Designing a minibinder for lipoprotein signal peptidase

Target, lipoprotein signal peptidase: MKKELPSDEVIIAQTQAWVKNVVVGCNFCPFANREVQRGSIRYTVVRSEDMETCMEAMFAECELLDSDESIETTLVIFPGMFRQFKDYLELIENCEDMLEDNDYEGIYQVAGFHEDYQFADAPADDPANYTNRSLYPMLHLLRESSLDKALENYPDPENIPQRNMEYARKQGLAQMKLLRDSCW

Starting binder: MKELRRALRKVKRSMPPPNSLGAQYIVTLLKQKAVEGKSEEVIELAKKQGVTSEEVLEELREVLEQ

This is the structural model for those sequences.
């Protein structure tokens, strides 16, 4: 039996709380606070239960980014599908292939977030997994130009992944779970 | 430049953790170094971030030599 989903507005508010309290609050993305303050993050909910429809929705968001420079970055949220992390990884791979096939490689990139995100070679109970454990399966659609600009002024950007893992491990599993789960 | 982007996508998928936001930052930095002609630094940074696949590293080397 399918779980009843909240409204789009509730899903977006929950995701905004996660961005504020986890992503910004734990400094997992050192450039995110500016975009939160500027209101330049687009949140969109795609309720489809069909892989191709979800991929087409993500592609439409690329076309929107082409035409609307006020949007710095987009979170595409998929509450209706991809509950299993394995199926979610297929979405990412298909979306990356679609970007390449349509000449968007070098313009946009995707980053992944999922309820049960698990890094390769990490156990499921590694607190570091919480750097990418969102409330819903979603794709973060990034402009390469925004990444280029952010990195020009950031000292030692190569240390960001290790810093994030060390921070999460220092907080511990229970604390990271509490922070994420409080956003529902 | 298309070949470089393809090789760097494979690097991103080979990083622990793959497809993460952190991997996006590293790949962007690798691209910047490659454009600046810093081929040795590109390979060393990829290895430092945990890319161990010889196939992925060899493809990257071949692209950088073009």
């Amino acid at each position: 039996m399918k779980k009843e989903l909240p409204s789009d507005e509730v899903i977006i508010a929950q995701t905004q709380a996660w961005v504020k309290n986890v992503v910004v609050g734990c400094n997992f993305c050192p450039f995110a606070n500016r975009e939160v303050q500027r209101g330049s993050i687009r949140y969109t909910v795609v309720r489809s239960e069909d892989m191709e429809t979800c991929m087409e929705a993500m592609f439409a968001e690329c076309e929107l980014l082409d035409s609307d420079e006020s949007i710095e970055t987009t979170l595409v949220i998929f509450p209706g599908m991809f509950r299993q992390f394995k199926d979610y990884l297929e979405l990412i791979e298909n979306c990356e292939d679609m970007l390449e096939d349509n000449d968007y490689e070098g313009i946009y990139q995707v980053a992944g977030f999922h309820e049960d995100y698990q890094f390769a070679d990490a156990p499921a109970d590694d607190p570091a997994n919480y750097t990418n454990r969102s409330l819903y399966p979603m794709l973060h659609l990034l402009r390469e130009s925004s990444l280029d600009k952010a990195l020009e002024n950031y000292p030692d950007p190569e240390n960001i992944p290790q810093r994030n893992m060390e921070y999460a491990r220092k907080q511990g599993l229970a604390q990271m779970k509490l922070l994420r789960d409080s956003c529902w | 430049m298309k070949e470089l982007r393809r090789a760097l996508r494979k690097v991103k998928r080979s990083m622990p953790p793959p497809n993460s936001l952190g991997a996006q930052y590293i790949v962007t930095l690798l691209k910047q170094k490659a454009v600046e002609g810093k081929s040795e630094e590109v390979i060393e940074l990829a290895k430092k971030q945990g890319v161990t696949s010889e196939e992925v590293l060899e493809e990257l080397r071949e692209v950088l030599e073009q």

Every structure and binding outcome described here is a computational prediction, not a measurement.

Trial 1 puts isoleucine in place of Pro18, a binder loop residue whose backbone hydrogen-bonds to target Tyr117. Would this variant bind any differently from the reference, the best design so far and at present the starting binder?

Prediction: No, essentially no differently, so the reference stays. Ile18 loses the hydrogen bond and only grazes target Phe119, suggesting that this bond is dispensable.

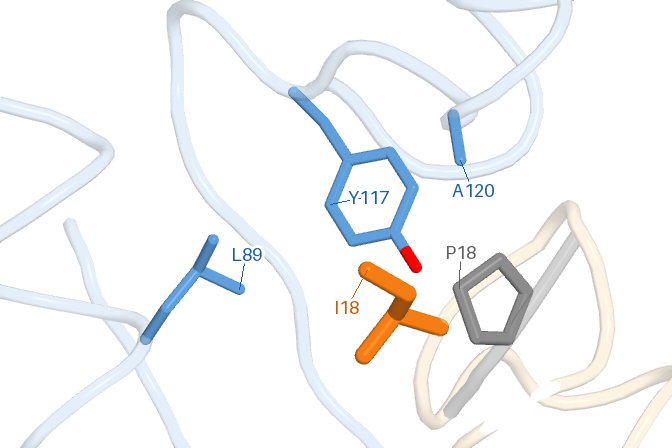
Isoleucine (orange) in place of binder Pro18 (gray), with target Leu89, Tyr117 and Ala120 (blue). These views use one predicted model apiece and draw its polar contacts as dashes; the description keeps to bonds found in a majority of the models.

Trial 2 puts aspartate in place of Asn19, a binder loop residue that rests against target Ile92 and shares a backbone hydrogen bond with target Gly112. Would binding be weaker than the reference's, or stronger?

Prediction: Probably neither, and Asn19 stays. Asp19 keeps both contacts and adds a backbone hydrogen bond to target Asn132, but repulsion from nearby target Glu96 may offset any gain.

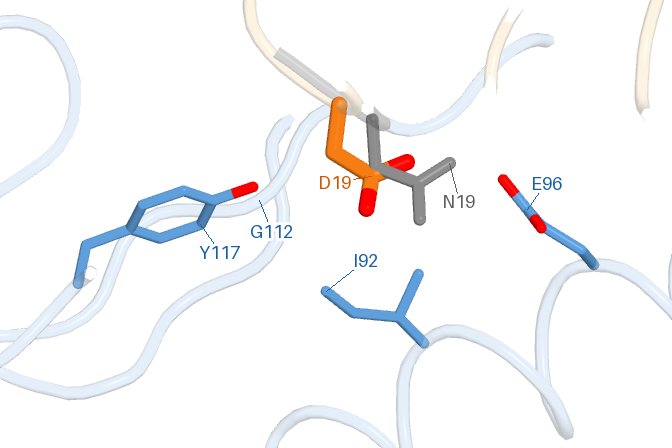
Aspartate in place of binder Asn19, with target Ile92, Glu96 and Gly112.

Trial 3 makes two replacements in the binder's second helix: serine in place of Leu21, which lies against target Cys29 and Leu142, and methionine in place of Gln32, which brushes target Asp148 and Leu151. How does the pair look for binding?

Prediction: Poor; binding deteriorates, and neither is kept. The variant cannot be placed reliably on the target. Losing leucine's hydrophobic contacts is a plausible cause, but the two effects cannot be separated.

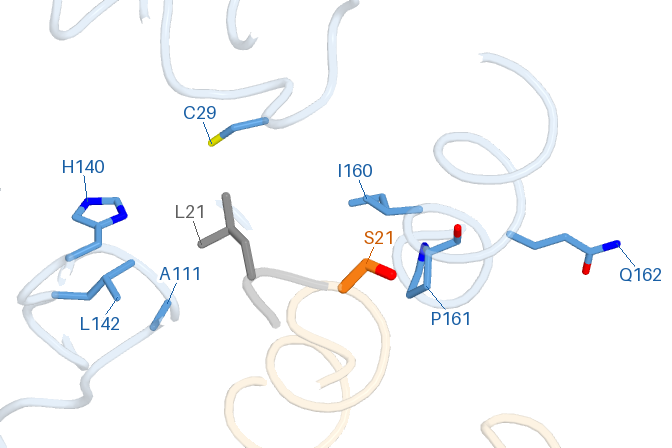
Serine in place of binder Leu21, overlaid on the reference's pose, with target Cys29, His140 and Leu142.

Trial 4 puts valine in place of binder Leu21, beside target Cys29 and Leu142. Is binding enhanced?

Prediction: No, essentially unaltered, and leucine remains. Val21 touches target Cys29 and Phe113, so a somewhat smaller hydrophobic side chain apparently suffices.

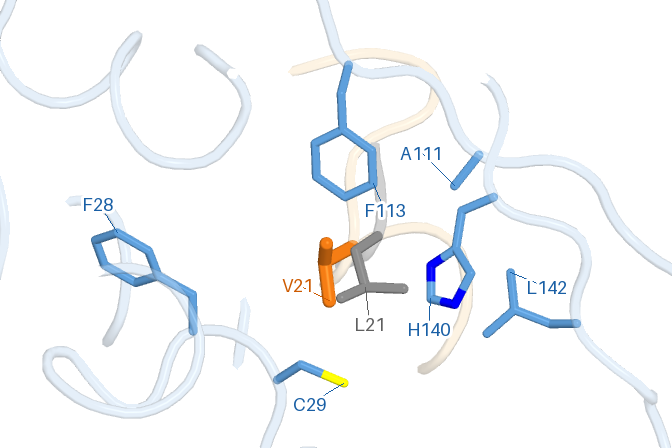
Valine in place of binder Leu21, with target Cys29, Phe113 and Leu142.

Trial 5 puts glutamate in place of Gly22, which sits in the binder's second helix and hardly reaches target Pro161. Would this variant bind any differently from the reference?

Prediction: Yes, far more strongly, and it becomes the reference. Glu22 hydrogen-bonds to target Thr131, Asn132 and Asn164 and leans on Pro161. Its carboxylate probably satisfies a polar site that glycine cannot reach. Other contacts shift: binder Arg5 gains a salt bridge to target Glu144, while binder Gln24 and Thr28 lose hydrogen bonds.

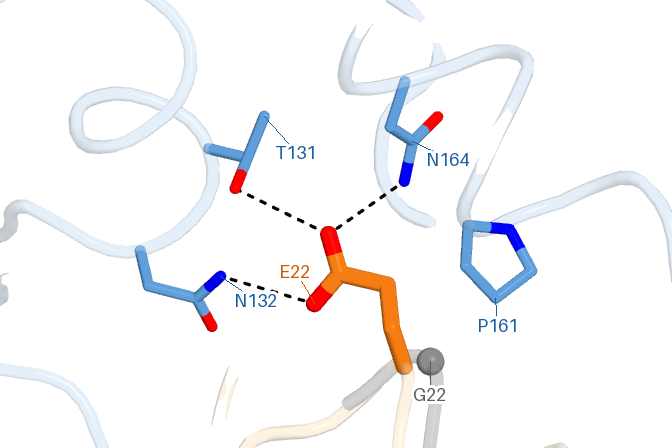
Glutamate in place of binder Gly22, with target Thr131, Asn132, Pro161 and Asn164.

Trial 6 puts tyrosine in place of Asn19, the binder loop residue contacting target Ile92 and Gly112. Would the variant bind more weakly than the reference, or more strongly?

Prediction: More weakly, most likely, so it is dropped. Tyr19 keeps those contacts and reaches target Leu89, Glu93 and Glu96, but binder Lys12 loses its hydrogen bond to the backbone of target Val110, and binder Pro17 and Gln24 lose packing. The bulky ring may push them out of position.

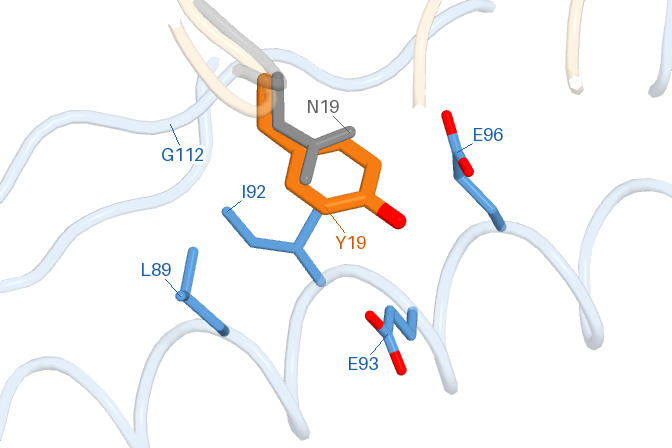
Tyrosine in place of binder Asn19, with target Leu89, Ile92, Glu93 and Glu96.

Trial 7 puts tyrosine in place of Arg5, which extends from the binder's first helix across target Glu105 and Gly106 and forms a salt bridge with Glu144. How does this look for binding?

Prediction: Unremarkable, with binding and the reference unchanged. Tyr5 retains the packing without the salt bridge, and the ring's broad surface may make up the difference.

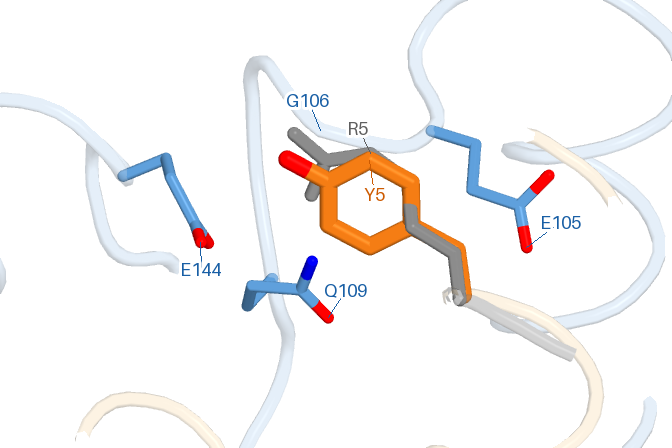
Tyrosine in place of binder Arg5, with target Glu105, Gly106 and Glu144.

Trial 8 puts phenylalanine in place of Gln24, which sits in the binder's second helix against target Gln109 and Leu147. Is binding enhanced?

Prediction: No, diminished, and Gln24 stays. Phe24 keeps both contacts and adds target Leu142, so the contacts do not explain the decline. A rigid ring may suit this partly polar site less well than a flexible amide.

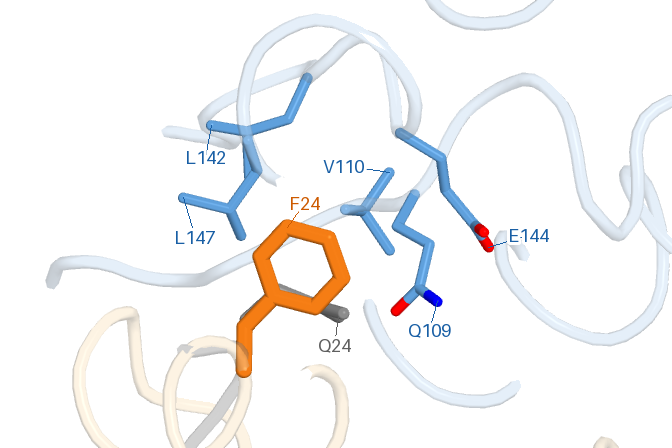
Phenylalanine in place of binder Gln24, with target Gln109, Leu142 and Leu147.

Trial 9 puts tyrosine in place of binder Glu22, the hydrogen-bond partner of target Thr131, Asn132 and Asn164. Would this variant bind any differently from the reference?

Prediction: Yes, far more weakly, so Glu22 is retained. No dependable arrangement of the complex emerges. Tyrosine probably cannot reproduce the carboxylate's hydrogen bonds and may be too large for the site.

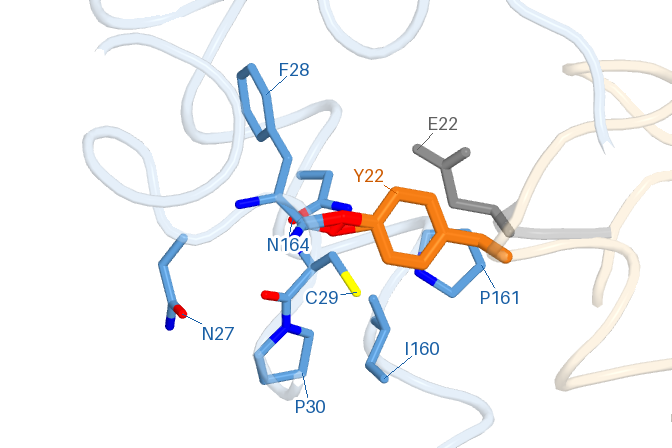
Tyrosine in place of binder Glu22, with target Cys29, Pro161 and Asn164.

Trial 10 puts arginine in place of binder Gln24, next to target Gln109 and Leu147. Would binding be weaker than the reference's, or stronger?

Prediction: Much weaker, most likely, and the replacement is discarded. Arg24 contacts target Ala111, Leu142 and Leu147 and hydrogen-bonds to His140, while binder Leu21 loses touch with target Ala111 and His140. Arginine seems to crowd its neighbor and carry a charge into a largely hydrophobic patch.

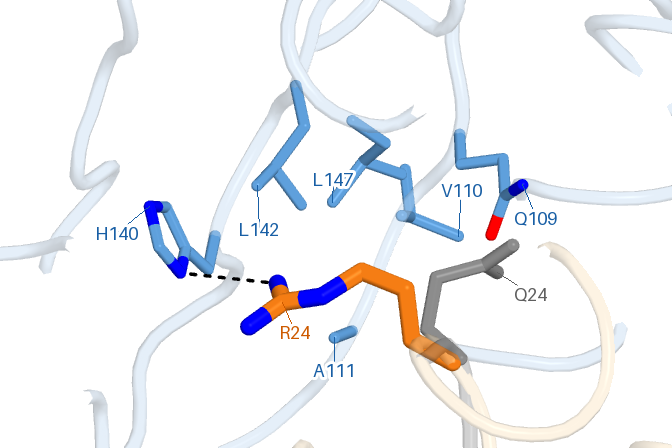
Arginine in place of binder Gln24, with target Ala111, His140, Leu142 and Leu147.

Trial 11 puts lysine in place of Arg13, which forms salt bridges from the binder's first helix to target Glu96 and Asp97 and touches Glu93. How does this look for binding?

Prediction: Promising; binding improves, making this the reference. Lys13 forms a salt bridge with target Glu93 instead, and binder Arg9 gains bridges to target Glu93 and Glu96. The shorter side chain may let the positive charges pair more favorably along this acidic helix.

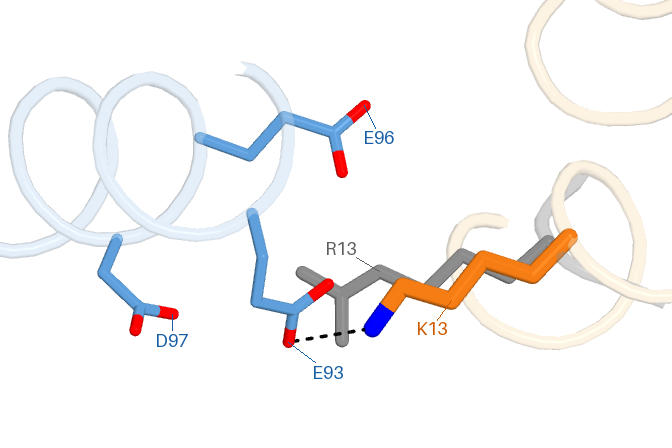
Lysine in place of binder Arg13, with target Glu93, Glu96 and Asp97.

Trial 12 puts alanine in place of binder Leu21, now nestled among target Cys29, Phe113, His140 and Leu142. Is binding enhanced?

Prediction: No, greatly diminished, and leucine stays. Of those partners Ala21 keeps only Phe113, although its backbone gains a hydrogen bond to target Asn132. Unlike valine, alanine appears too small to fill this hydrophobic site.

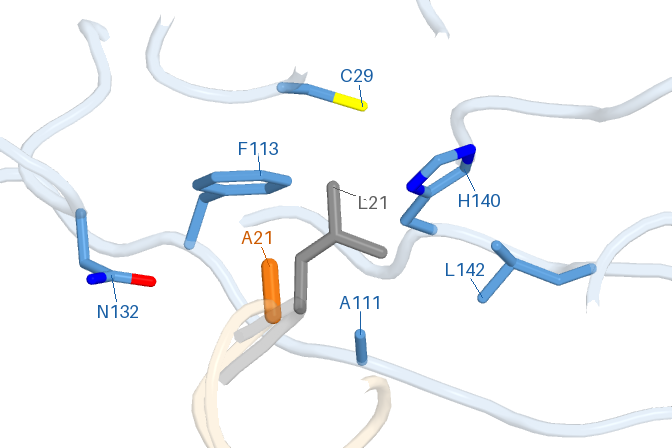
Alanine in place of binder Leu21, with target Cys29, Phe113, His140 and Leu142.

Trial 13 puts phenylalanine in place of Tyr25, whose ring projects from the binder's second helix onto target Phe31, Leu147, Leu151 and Ile160. Would this variant bind any differently from the reference?

Prediction: No, essentially no differently, so Tyr25 remains. Phe25 keeps these contacts and adds target Cys29, suggesting that the ring matters more than the hydroxyl.

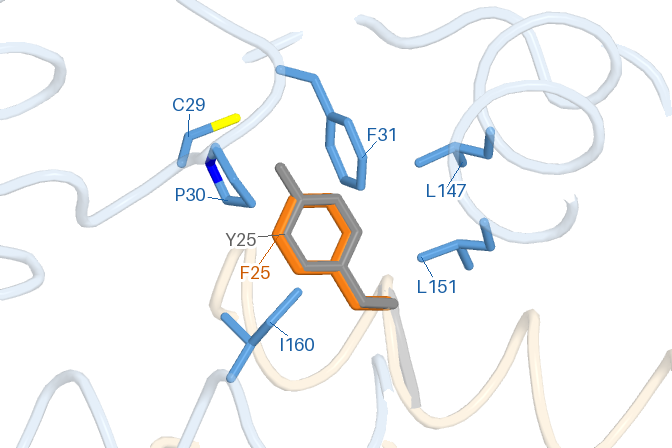
Phenylalanine in place of binder Tyr25, with target Phe31, Leu147, Leu151 and Ile160.

Trial 14 again puts tyrosine in place of Arg5, now in a binder carrying Lys13. The arginine still lies across target Glu105 and Gly106 and pairs with Glu144. Would binding be weaker than the reference's, or stronger?

Prediction: Stronger, most likely, and this becomes the reference. Tyr5 makes the same contacts as in trial 7, but now binder Lys2 touches target Glu105 and binder Arg6 forms a salt bridge with it. Such shifts may explain why a previously neutral replacement helps here, although binder Arg9 loses its bridge to target Glu96.

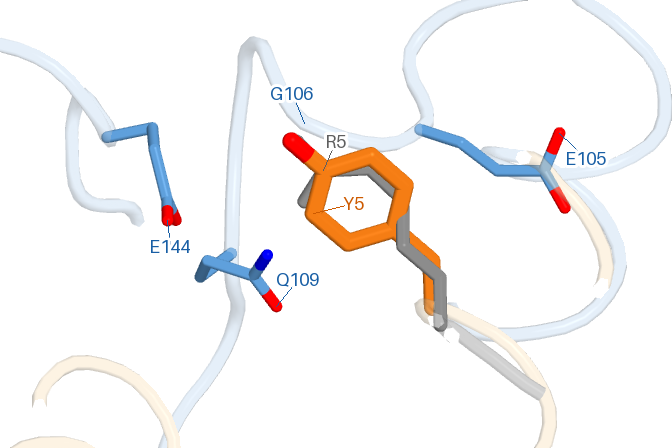
Tyrosine in place of binder Arg5, with target Glu105, Gly106, Gln109 and Glu144.

Trial 15 puts lysine in place of binder Arg6, salt-bridged to target Glu100 and Glu105, and tyrosine in place of Pro16, a binder loop residue resting on target Phe119. How does the pair look for binding?

Prediction: Unremarkable, with binding about the same, so neither is kept. Lys6 touches target Glu100 but loses the salt bridges, while Tyr16 reaches target Phe119, Pro161 and Met165. Losses and gains may cancel, though neither replacement is tested alone.

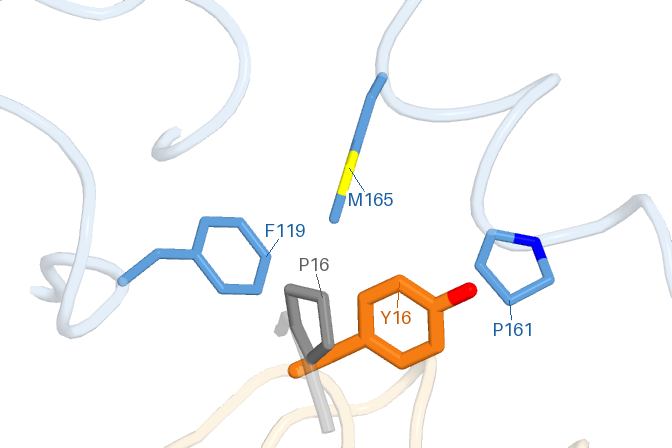
Tyrosine in place of binder Pro16, with target Phe119, Pro161 and Met165.

Trial 16 puts tyrosine in place of Lys2, which sits early in the binder's first helix, forming a salt bridge with target Asp103 and touching Glu105. Is binding enhanced?

Prediction: No, diminished, and Lys2 stays. Tyr2 rests against target Glu100 and Glu105, but the Asp103 bridge disappears, as does the one from binder Arg6 to target Glu105. This acidic spot probably prefers a positive charge.

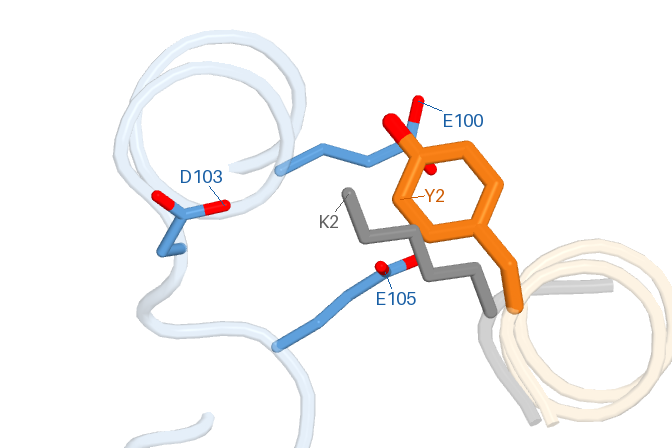
Tyrosine in place of binder Lys2, with target Glu100, Asp103 and Glu105.

Trial 17 puts alanine in place of binder Pro18, whose backbone hydrogen-bonds to target Tyr117, and glutamate in place of Lys47, which lies in the binder's third helix without lasting target contact. Would this variant bind any differently from the reference?

Prediction: Yes, more strongly, and both replacements are kept. Ala18 preserves the hydrogen bond, and Glu47 finds no consistent partner. Binder Pro16 and Pro17 gain backbone hydrogen bonds to target Ala120 and Tyr117, respectively, while giving up some packing. The loop may settle more favorably, but neither replacement can be credited alone.

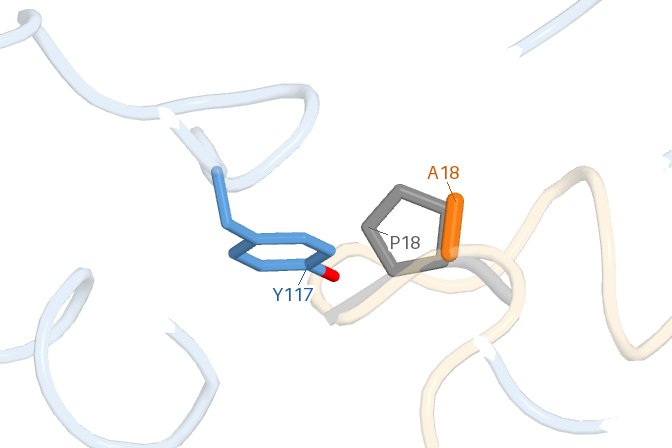
Alanine in place of binder Pro18, with target Tyr117.

The best design overall comes from trial 17. It differs from the start by carrying Tyr5, Lys13, Ala18, Glu22 and Glu47, and is predicted to bind far more strongly.

Final binder: MKELYRALRKVKKSMPPANSLEAQYIVTLLKQKAVEGKSEEVIELAEKQGVTSEEVLEELREVLEQ

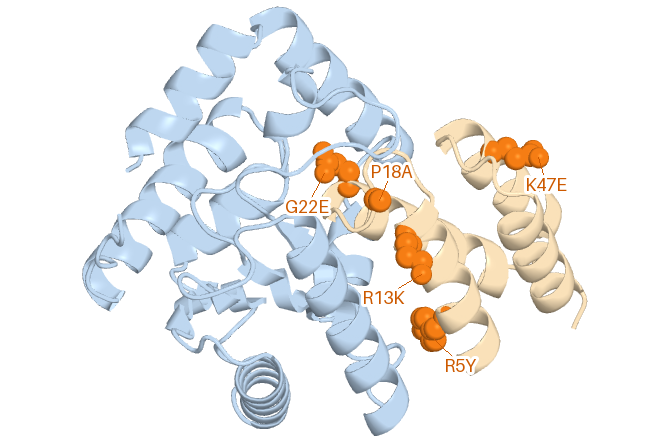
The final complex, with the target pale blue, the binder pale orange and side chains that differ from the start as orange spheres.

For this target, the predictions favor a binder anchored by its second helix. That means glutamate at position 22 for target Thr131, Asn132 and Asn164, leucine or valine at 21 for the patch around target Cys29 and Phe113, and an aromatic ring at 25 against target Phe31, Leu147 and Leu151. Along the first helix, they favor positive side chains at 2, 6, 9, 12 and 13 facing the target's acidic stretch from Glu93 to Glu105, with lysine at 13 and, alongside it, tyrosine at 5. The binder's loop contributes backbone hydrogen bonds and accepts asparagine or aspartate at 19.

The predictions disfavor alanine at binder position 21, tyrosine at 2, 19 or 22, and phenylalanine or arginine in place of Gln24. At 19 and 24, those larger side chains touch more of the target, yet modelled binding is weaker.